# Designing a minibinder for a YdhG-like domain

The binder covered a surface of a YdhG-like domain-containing protein, from the Bacteroidota/Chlorobiota group, that was built mostly from strands and loops. Aromatic and aliphatic side chains shared this surface with asparagines, lysines and arginines.

The target sequence: MATTAKEPATTKQSQPELVDDFMDKLKHPLKDVAEALRKIILSTDKTVGEEIAWNAPCFFYTGKMKPFKPKEYRRYLVGFNLFKKDCIRLIFLRGADVKDKSGLLEGDYADGRRLMLFYSAAEVKEKKKDLQRIIKVLIKQMPG

The starting 63-residue minibinder: EDEDDEFDEDVFGKDVTEENWYAVRKVVKSGKAPTIAEAFEYFAGKIPPNVIMTILMQLPPIQ

Computed backbone of the complex, before any changes:
């Protein structure tokens, strides 16, 4: 009866059908760039899942993790910012934690948010290796 | 010249009202809540955190 029970580690399921539906309806001029980025992000590691959060595709760590405060968004890896029609922005809530030397992470948000910008399919190919390395760093930092 | 910074329901979704969009945007532009946590505190009891996040994650960079 008396135990040292801790809240169990849980996984989080990817929801690719919801992201497929979102992408099918997306009318962004750089939709093809967004689709290419989606594939690259998902292919980075088997633990990368996807969902729609904050009205955009978001990518998260699916592996086992102990509970965290919901407002920490601790599973979050990267998400799309689709506001501007001339680029796709990737948002990294914990971008400052990556210690990236590529120079591709932009912004100086006080809470560590960072951006990576894509204006064309050529940039997706050019930045692919750095993007995947950044995501892998974030995955390795997951508590669990 | 460089910003078409208007409310767009397609970008922000149906959970974000135009009123809340303007309110959060105004606070962000003023610099009063430079972090997500400070924005949550600023609007505690007034704008749900999910709505605040939708606005913050879909707004263009101010700088």
């Amino acid at each position: 009866m008396a135990t040292t029970a801790k809240e169990p580690a849980t996984t989080k399921q990817s929801q690719p059908e919801l992201v497929d539906d979102f992408m099918d309806k997306l009318k962004h001029p750089l939709k093809d760039v967004a689709e290419a980025l989606r594939k690259i992000i998902l292919s980075t590691d088997k633990t990368v899942g996807e969902e729609i959060a904050w009205n955009a595709p978001c990518f998260f760590y699916t592996g086992k993790m102990k509970p965290f405060k919901p407002k920490e968004y601790r599973r979050y890896l990267v998400g799309f910012n689709l506001f501007k029609k001339d680029c796709i922005r990737l948002i990294f809530l914990r971008g400052a934690d990556v210690k990236d030397k590529s120079g591709l992470l932009e912004g100086d948000y006080a809470d560590g948010r960072r951006l990576m910008l894509f204006y064309s399919a050529a940039e997706v190919k050019e930045k692919k290796k750095d993007l995947q390395r950044i995501i892998k760093v974030l995955i390795k930092q997951m508590p669990g | 010249e460089d910003e078409d910074d208007e409310f767009d329901e397609d970008v922000f979704g149906k959970d974000v009202t135009e009123e809340n969009w303007y309110a959060v945007r105004k606070v962000v532009k003023s610099g009063k809540a430079p972090t997500i946590a400070e924005a949550f505190e600023y609007f505690a009891g007034k704008i749900p955190p999910n709505v605040i996040m939708t606005i913050l994650m879909q707004l263009p960079p101010i700088q």

Every structure and effect on binding here was a computer prediction, not a measurement. Each variant was ranked against the parent sequence, the best design up to that point, and its changes were carried forward only if it ranked higher.

Variant 1. Scoring Glu6 to Leu together with Phe12 to Leu suggested better binding. Both positions lay in the binder's opening loop and kept their roles, with residue 6 grazing the target's Phe83 and residue 12 resting against it. The binder's Trp21 also reached that ring, and its Gln58 gained a backbone hydrogen bond to target Asn81. Leucines may have suited the nonpolar ring, though neither change could be credited alone. This became the parent sequence.

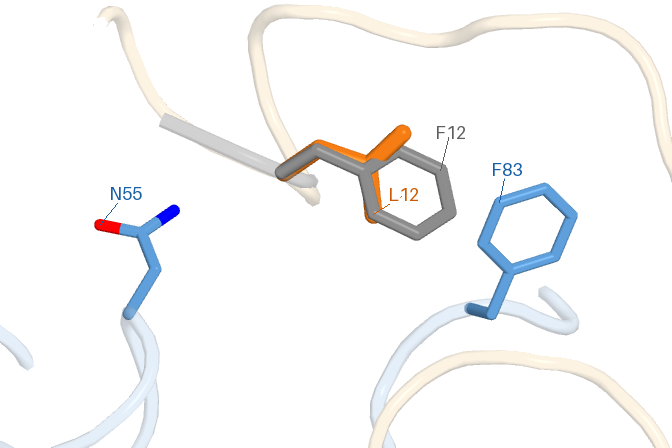
Phe12 to Leu near target Asn55 and Phe83, with the old side chain in gray, the new one in orange and target residues in blue. Here and below, any dashes link polar atoms that lie close in one sampled model; the text counts only contacts that most of the models share.

Variant 2. The predicted outcome of Met57 to Asn, in the binder's third helix, was a less stable complex. Methionine had nestled among the target's Trp54, Tyr76, Ile91 and Leu93, and asparagine reached only Trp54 of the four. A new hydrogen bond to the backbone of target Phe80 apparently could not repay the loss of a long, flexible side chain from a hydrophobic pocket. Met57 stayed.

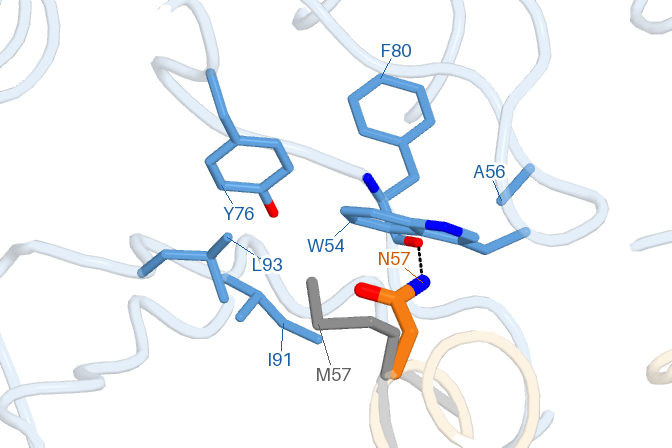
Met57 to Asn among target Trp54, Tyr76, Phe80, Ile91 and Leu93.

Variant 3. For predicted binding, Met53 to Phe was inconsequential. One helical turn from Met57, either side chain lay against the target's Trp54, Tyr73 and Leu93. The ring seemed to do the same nonpolar job as methionine, and the parent sequence was kept.

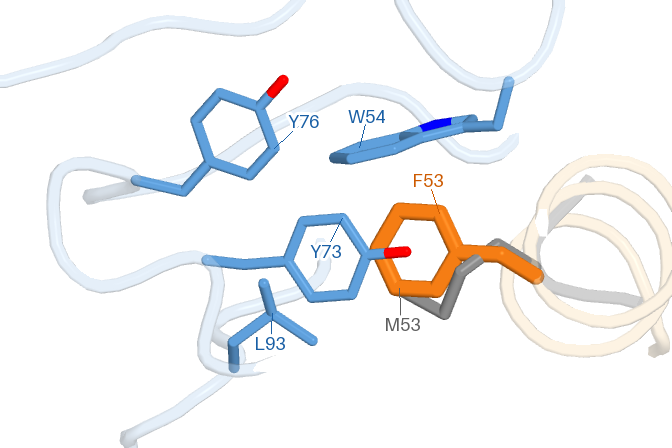
Met53 to Phe beside target Trp54, Tyr73, Tyr76 and Leu93.

Variant 4. Against the parent sequence, Ile36 to Leu was predicted to make a poorer binder. In the second helix, both residues formed a backbone hydrogen bond to target Asp111 and leaned on Arg113. The binder's Pro49 lost touch with target Lys71, so moving the side chain's branch point may have shifted the fit, but the local contacts offered no explanation. Ile36 stayed.

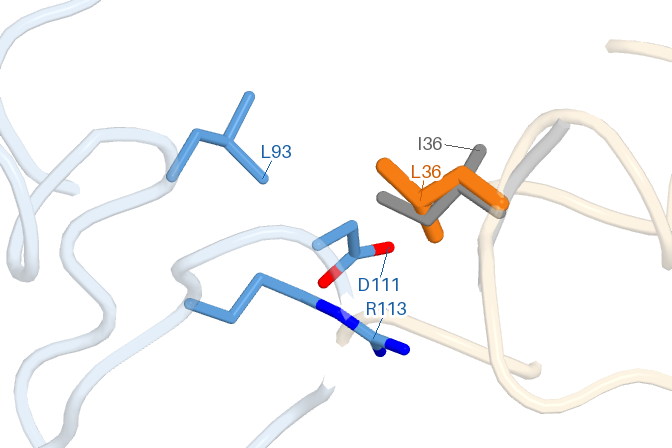
Ile36 to Leu with target Leu93, Asp111 and Arg113.

Variant 5. The thing to know about Leu6 to Phe with Met53 to Arg is that the pair greatly weakened the predicted interaction. The binder could not be placed reliably, leaving no new contacts to interpret. A charge where methionine had met the target's Trp54, Tyr73 and Leu93 was a plausible cause, although the loop change could have contributed. Both were dropped.

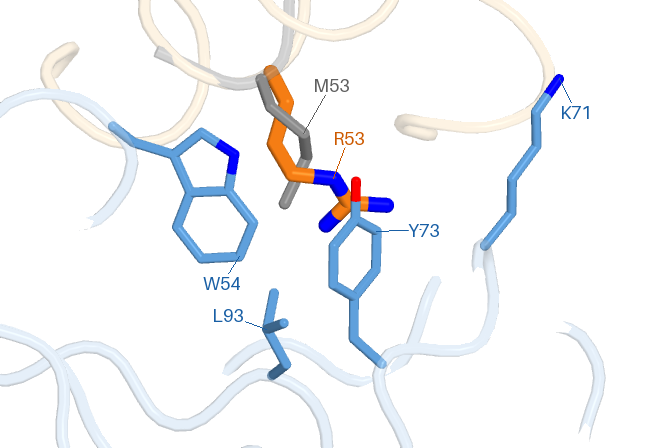
Met53 to Arg with target Trp54, Lys71, Tyr73 and Leu93.

Variant 6. Scoring Leu12 to His suggested poorer binding. Histidine still met the target's Phe83 and added a backbone hydrogen bond to Asn55. Meanwhile, the binder's Gln58 traded its bonds to the target backbone at Phe80 and Leu82 for one at Trp54. A more polar residue may have suited this loop less well, and leucine remained.

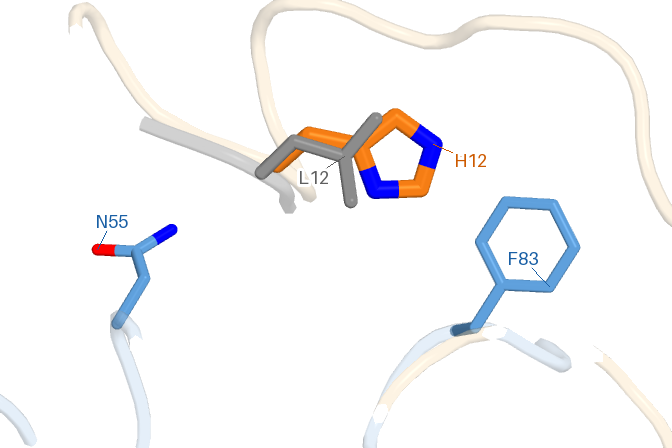
Leu12 to His near target Asn55 and Phe83.

Variant 7. The computed outcome of Leu12 to Ile plus Leu59 to Val was a destabilized complex. Ile12 made the same contacts as histidine had. Val59, just past the third helix, touched target Phe83 but gave up the backbone hydrogen bond to Asn81. Both new side chains branch next to the backbone, which may have restricted the loops, but their effects could not be separated. Neither was kept.

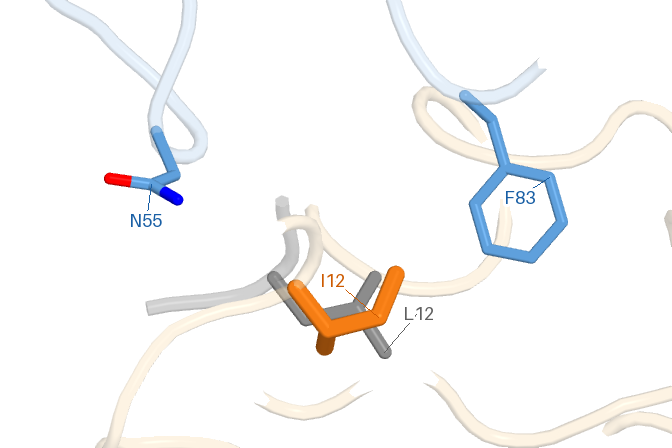
Leu12 to Ile near target Asn55 and Phe83.

Variant 8. For modelled binding, Gly13 to Ser was harmful. Serine pressed against the target's Asn55, which glycine had only brushed, while the binder's Gln58 lost its bonds to the backbone of target Phe80 and Leu82. The opening loop may have needed glycine's small size or flexibility, and Gly13 stayed.

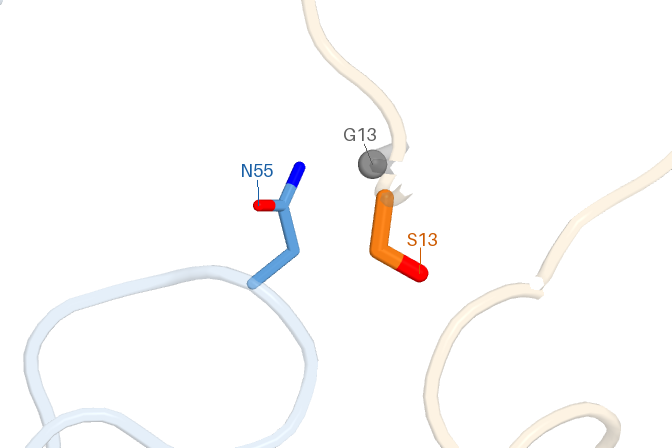
Gly13 to Ser beside target Asn55.

Variant 9. Compared with the parent sequence, Leu59 to Gly was predicted to give a better binder. The hydrogen bond to target Asn81 survived, since it came from the backbone. The binder's Phe40 gained contact with target Tyr73 and its Gln63 with Tyr109, although its Gln58 let go of target Leu82. Glycine can adopt backbone angles that other residues resist, which perhaps let the tail settle against the target. The change was carried forward.

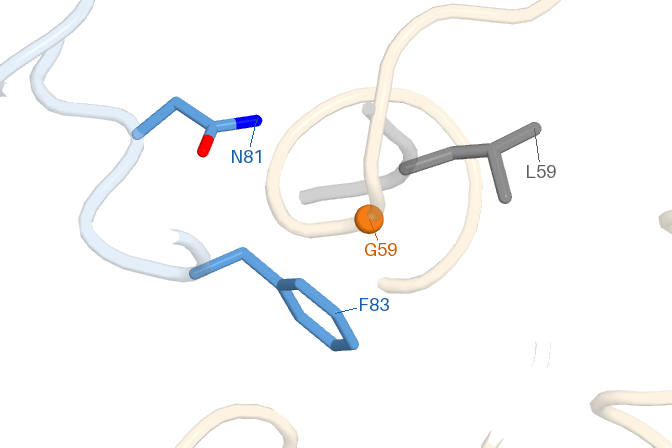
Leu59 to Gly near target Asn81 and Phe83.

Variant 10. The main point about Met53 to Trp is that it sharply weakened the modelled interaction. Tryptophan kept methionine's partners and even hydrogen bonded to target Tyr73. However, the binder's Phe40 came away from target Lys71 and Tyr73, and its Pro49 from Lys71. Since phenylalanine had been tolerated here, the larger double ring probably wedged the neighboring surfaces apart. Met53 stayed.

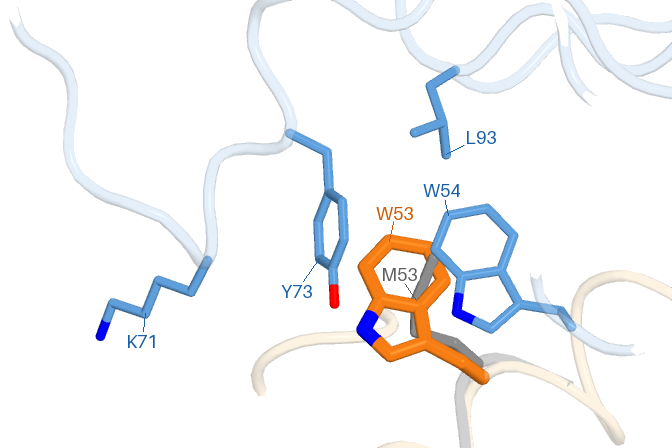
Met53 to Trp among target Trp54, Lys71, Tyr73 and Leu93.

Variant 11. Scoring Pro34 to Lys suggested essentially unchanged binding. In the loop before the second helix, both residues only skimmed the target's Ala110 and Arg113, probably too lightly for the new charge to matter. The parent sequence stood.

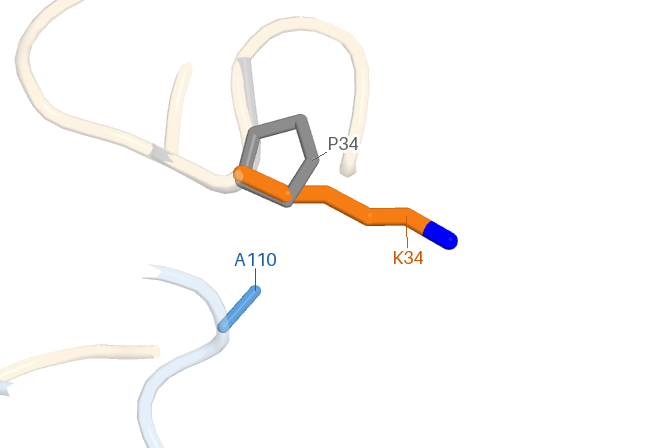
Pro34 to Lys near target Ala110.

Variant 12. The predicted outcome of Trp21 to Tyr, in the first helix, was a more stable complex. Tryptophan had rested on the target's Phe83, whereas tyrosine hardly reached it. That reduced contact did not itself explain the gain, though a smaller ring may have left more room for the binder's opening loop. Tyr21 joined the parent sequence.

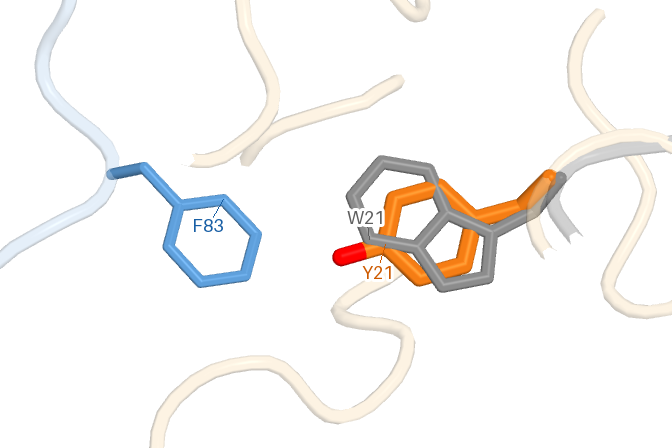
Trp21 to Tyr beside target Phe83.

Variant 13. For computed binding, Asp4 to Asn made little difference. This loop residue hydrogen bonded to target Lys84 through the backbone in both versions, which may be why its charge was dispensable. Asp4 was retained.

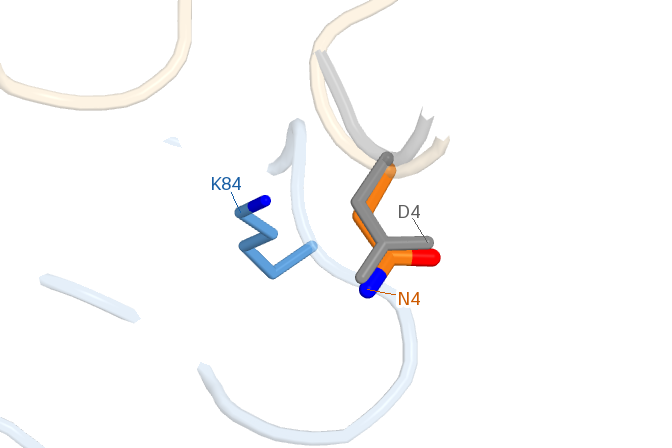
Asp4 to Asn beside target Lys84.

Variant 14. Relative to the parent sequence, Leu12 to Gln was predicted to yield a poorer binder. By now Leu12 only grazed target Asn55, as did glutamine. The differences lay elsewhere: the binder's Asp5 lost its salt bridge to target Lys84, its Asp8 left Phe83, and its Gln58 left Ala56. Leucine may have helped hold the loop in shape, and it stayed.

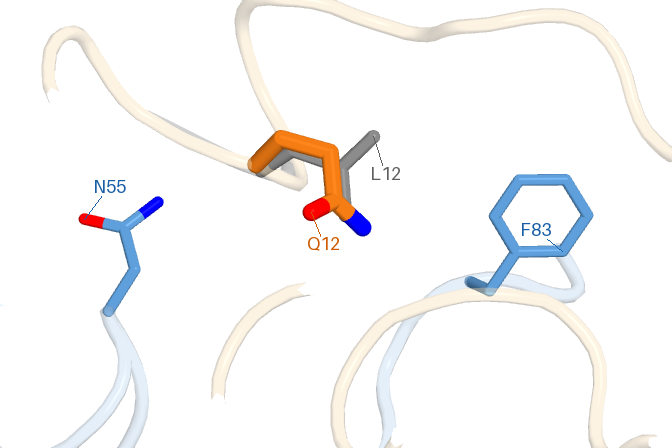
Leu12 to Gln near target Asn55 and Phe83.

Variant 15. The thing to know about Leu6 to Tyr is that it left the predicted interaction about the same. Tyrosine met the target's Phe83 more fully, and the binder's Glu3 formed a salt bridge with target Arg89. Losing the contacts from binder Asp5 and Asp8 to target Lys84 and Phe83 may have offset those gains. The change was not adopted.

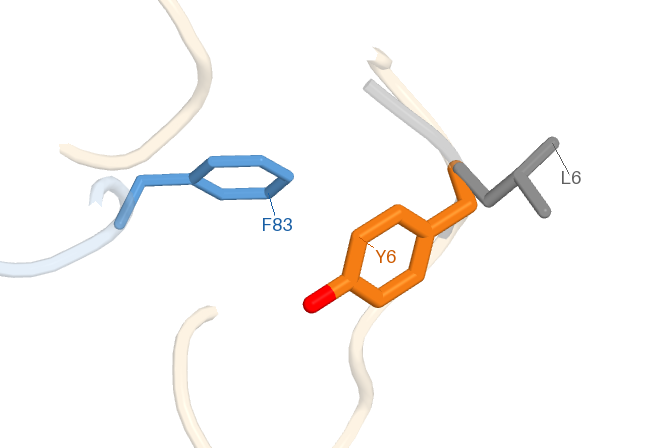
Leu6 to Tyr beside target Phe83.

Variant 16. Scoring Gln58 to Ile, at the end of the third helix, suggested similar binding. Isoleucine could not keep the side-chain hydrogen bond to target Phe80, but it still touched Ala56, reached Trp54 and made a backbone bond to Asn81. These contacts apparently substituted for glutamine's polar one. Gln58 remained.

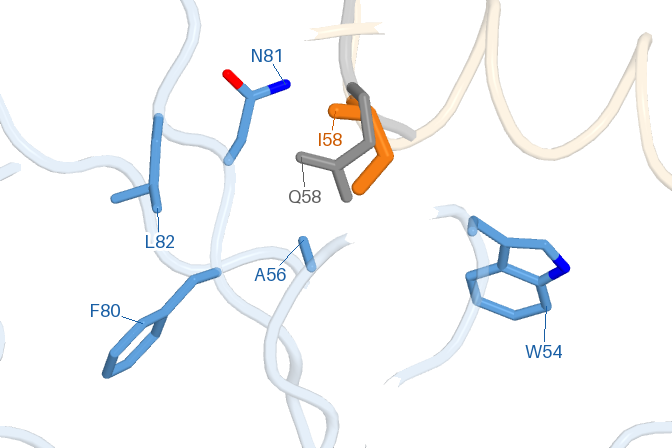
Gln58 to Ile among target Trp54, Ala56, Phe80, Asn81 and Leu82.

Variant 17. The modelled outcome of Gly59 to Ile was a far less stable complex. The backbone bond to target Asn81 persisted, but the binder's Met57 lost target Tyr76 and its Gln58 lost Ala56, while the opening loop's contacts shifted. A stiff, branched residue at the helix exit probably disturbed the nearby packing, in line with the earlier variant containing Val59. Glycine stayed.

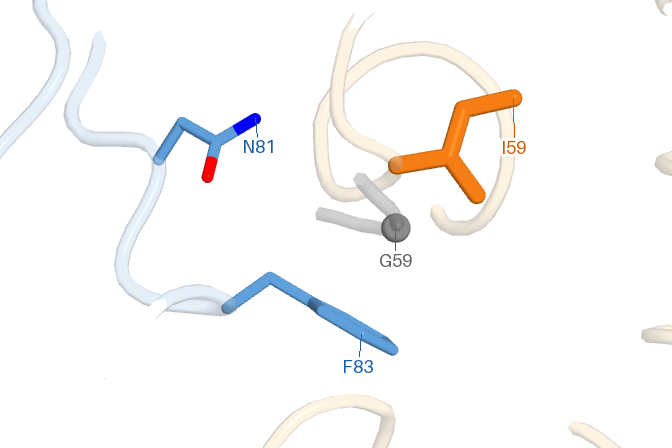
Gly59 to Ile near target Asn81 and Phe83.

Variant 18. For predicted binding, Asp5 to Tyr combined with Gln63 to Met was detrimental. In the opening loop, Tyr5 surrendered the salt bridge to target Lys84 and scarcely reached Phe83. At the binder's far end, Met63 lay against target Tyr109 as glutamine had. The lost charge pair was the likelier cause, but neither change was tested alone. Both were discarded.

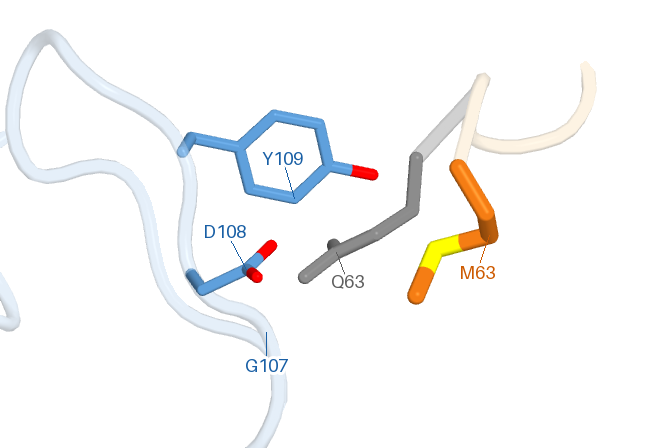
Gln63 to Met near target Gly107, Asp108 and Tyr109.

Variant 19. Against the parent sequence, Leu12 to Gln with Pro60 to Met was predicted to make a poorer binder. In the tail, Met60 kept proline's contact with target Phe83 and extended to Lys84 and Arg89. The contacts lost with Gln12 alone disappeared again, so methionine evidently did not rescue that change, and its own effect remained unclear. The parent sequence was kept.

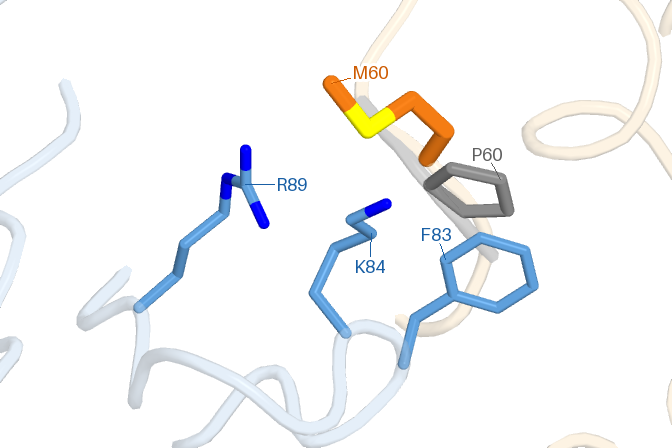
Pro60 to Met beside target Phe83, Lys84 and Arg89.

The best design overall was variant 12, carrying Glu6 to Leu, Phe12 to Leu, Trp21 to Tyr and Leu59 to Gly. It ranked far above the start in predicted binding, and its interface was modelled with confidence.

Its sequence: EDEDDLFDEDVLGKDVTEENYYAVRKVVKSGKAPTIAEAFEYFAGKIPPNVIMTILMQGPPIQ

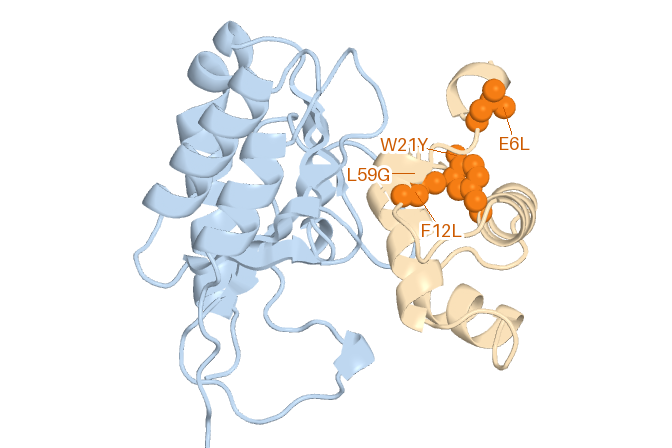
The final complex, with the target in pale blue, the binder in pale orange and side chains that differ from the start as orange spheres.

For this target, the predictions favored a nonpolar face on the binder's third helix. Met57 reached into the pocket formed by target Trp54, Tyr76, Ile91 and Leu93, and methionine or phenylalanine at 53 covered Trp54, Tyr73 and Leu93. Around that center, binder Ile36 met target Asp111 and Arg113, while binder Phe40 and Pro49 met Lys71. The preferred supporting residues were glycine at 13 and 59, leucine at 12, tyrosine at 21 and, less certainly, aspartate at 5 opposite target Lys84. Binder positions 4, 6, 34 and 58 each tolerated an alternative.

The predictions argued against a short polar residue at 57, tryptophan and probably arginine at 53, leucine at 36, polar residues at 12 and branched side chains at 59. They often ranked a variant lower when it gained a contact but disturbed others, so the fit of the whole interface appeared to matter more than any one added bond.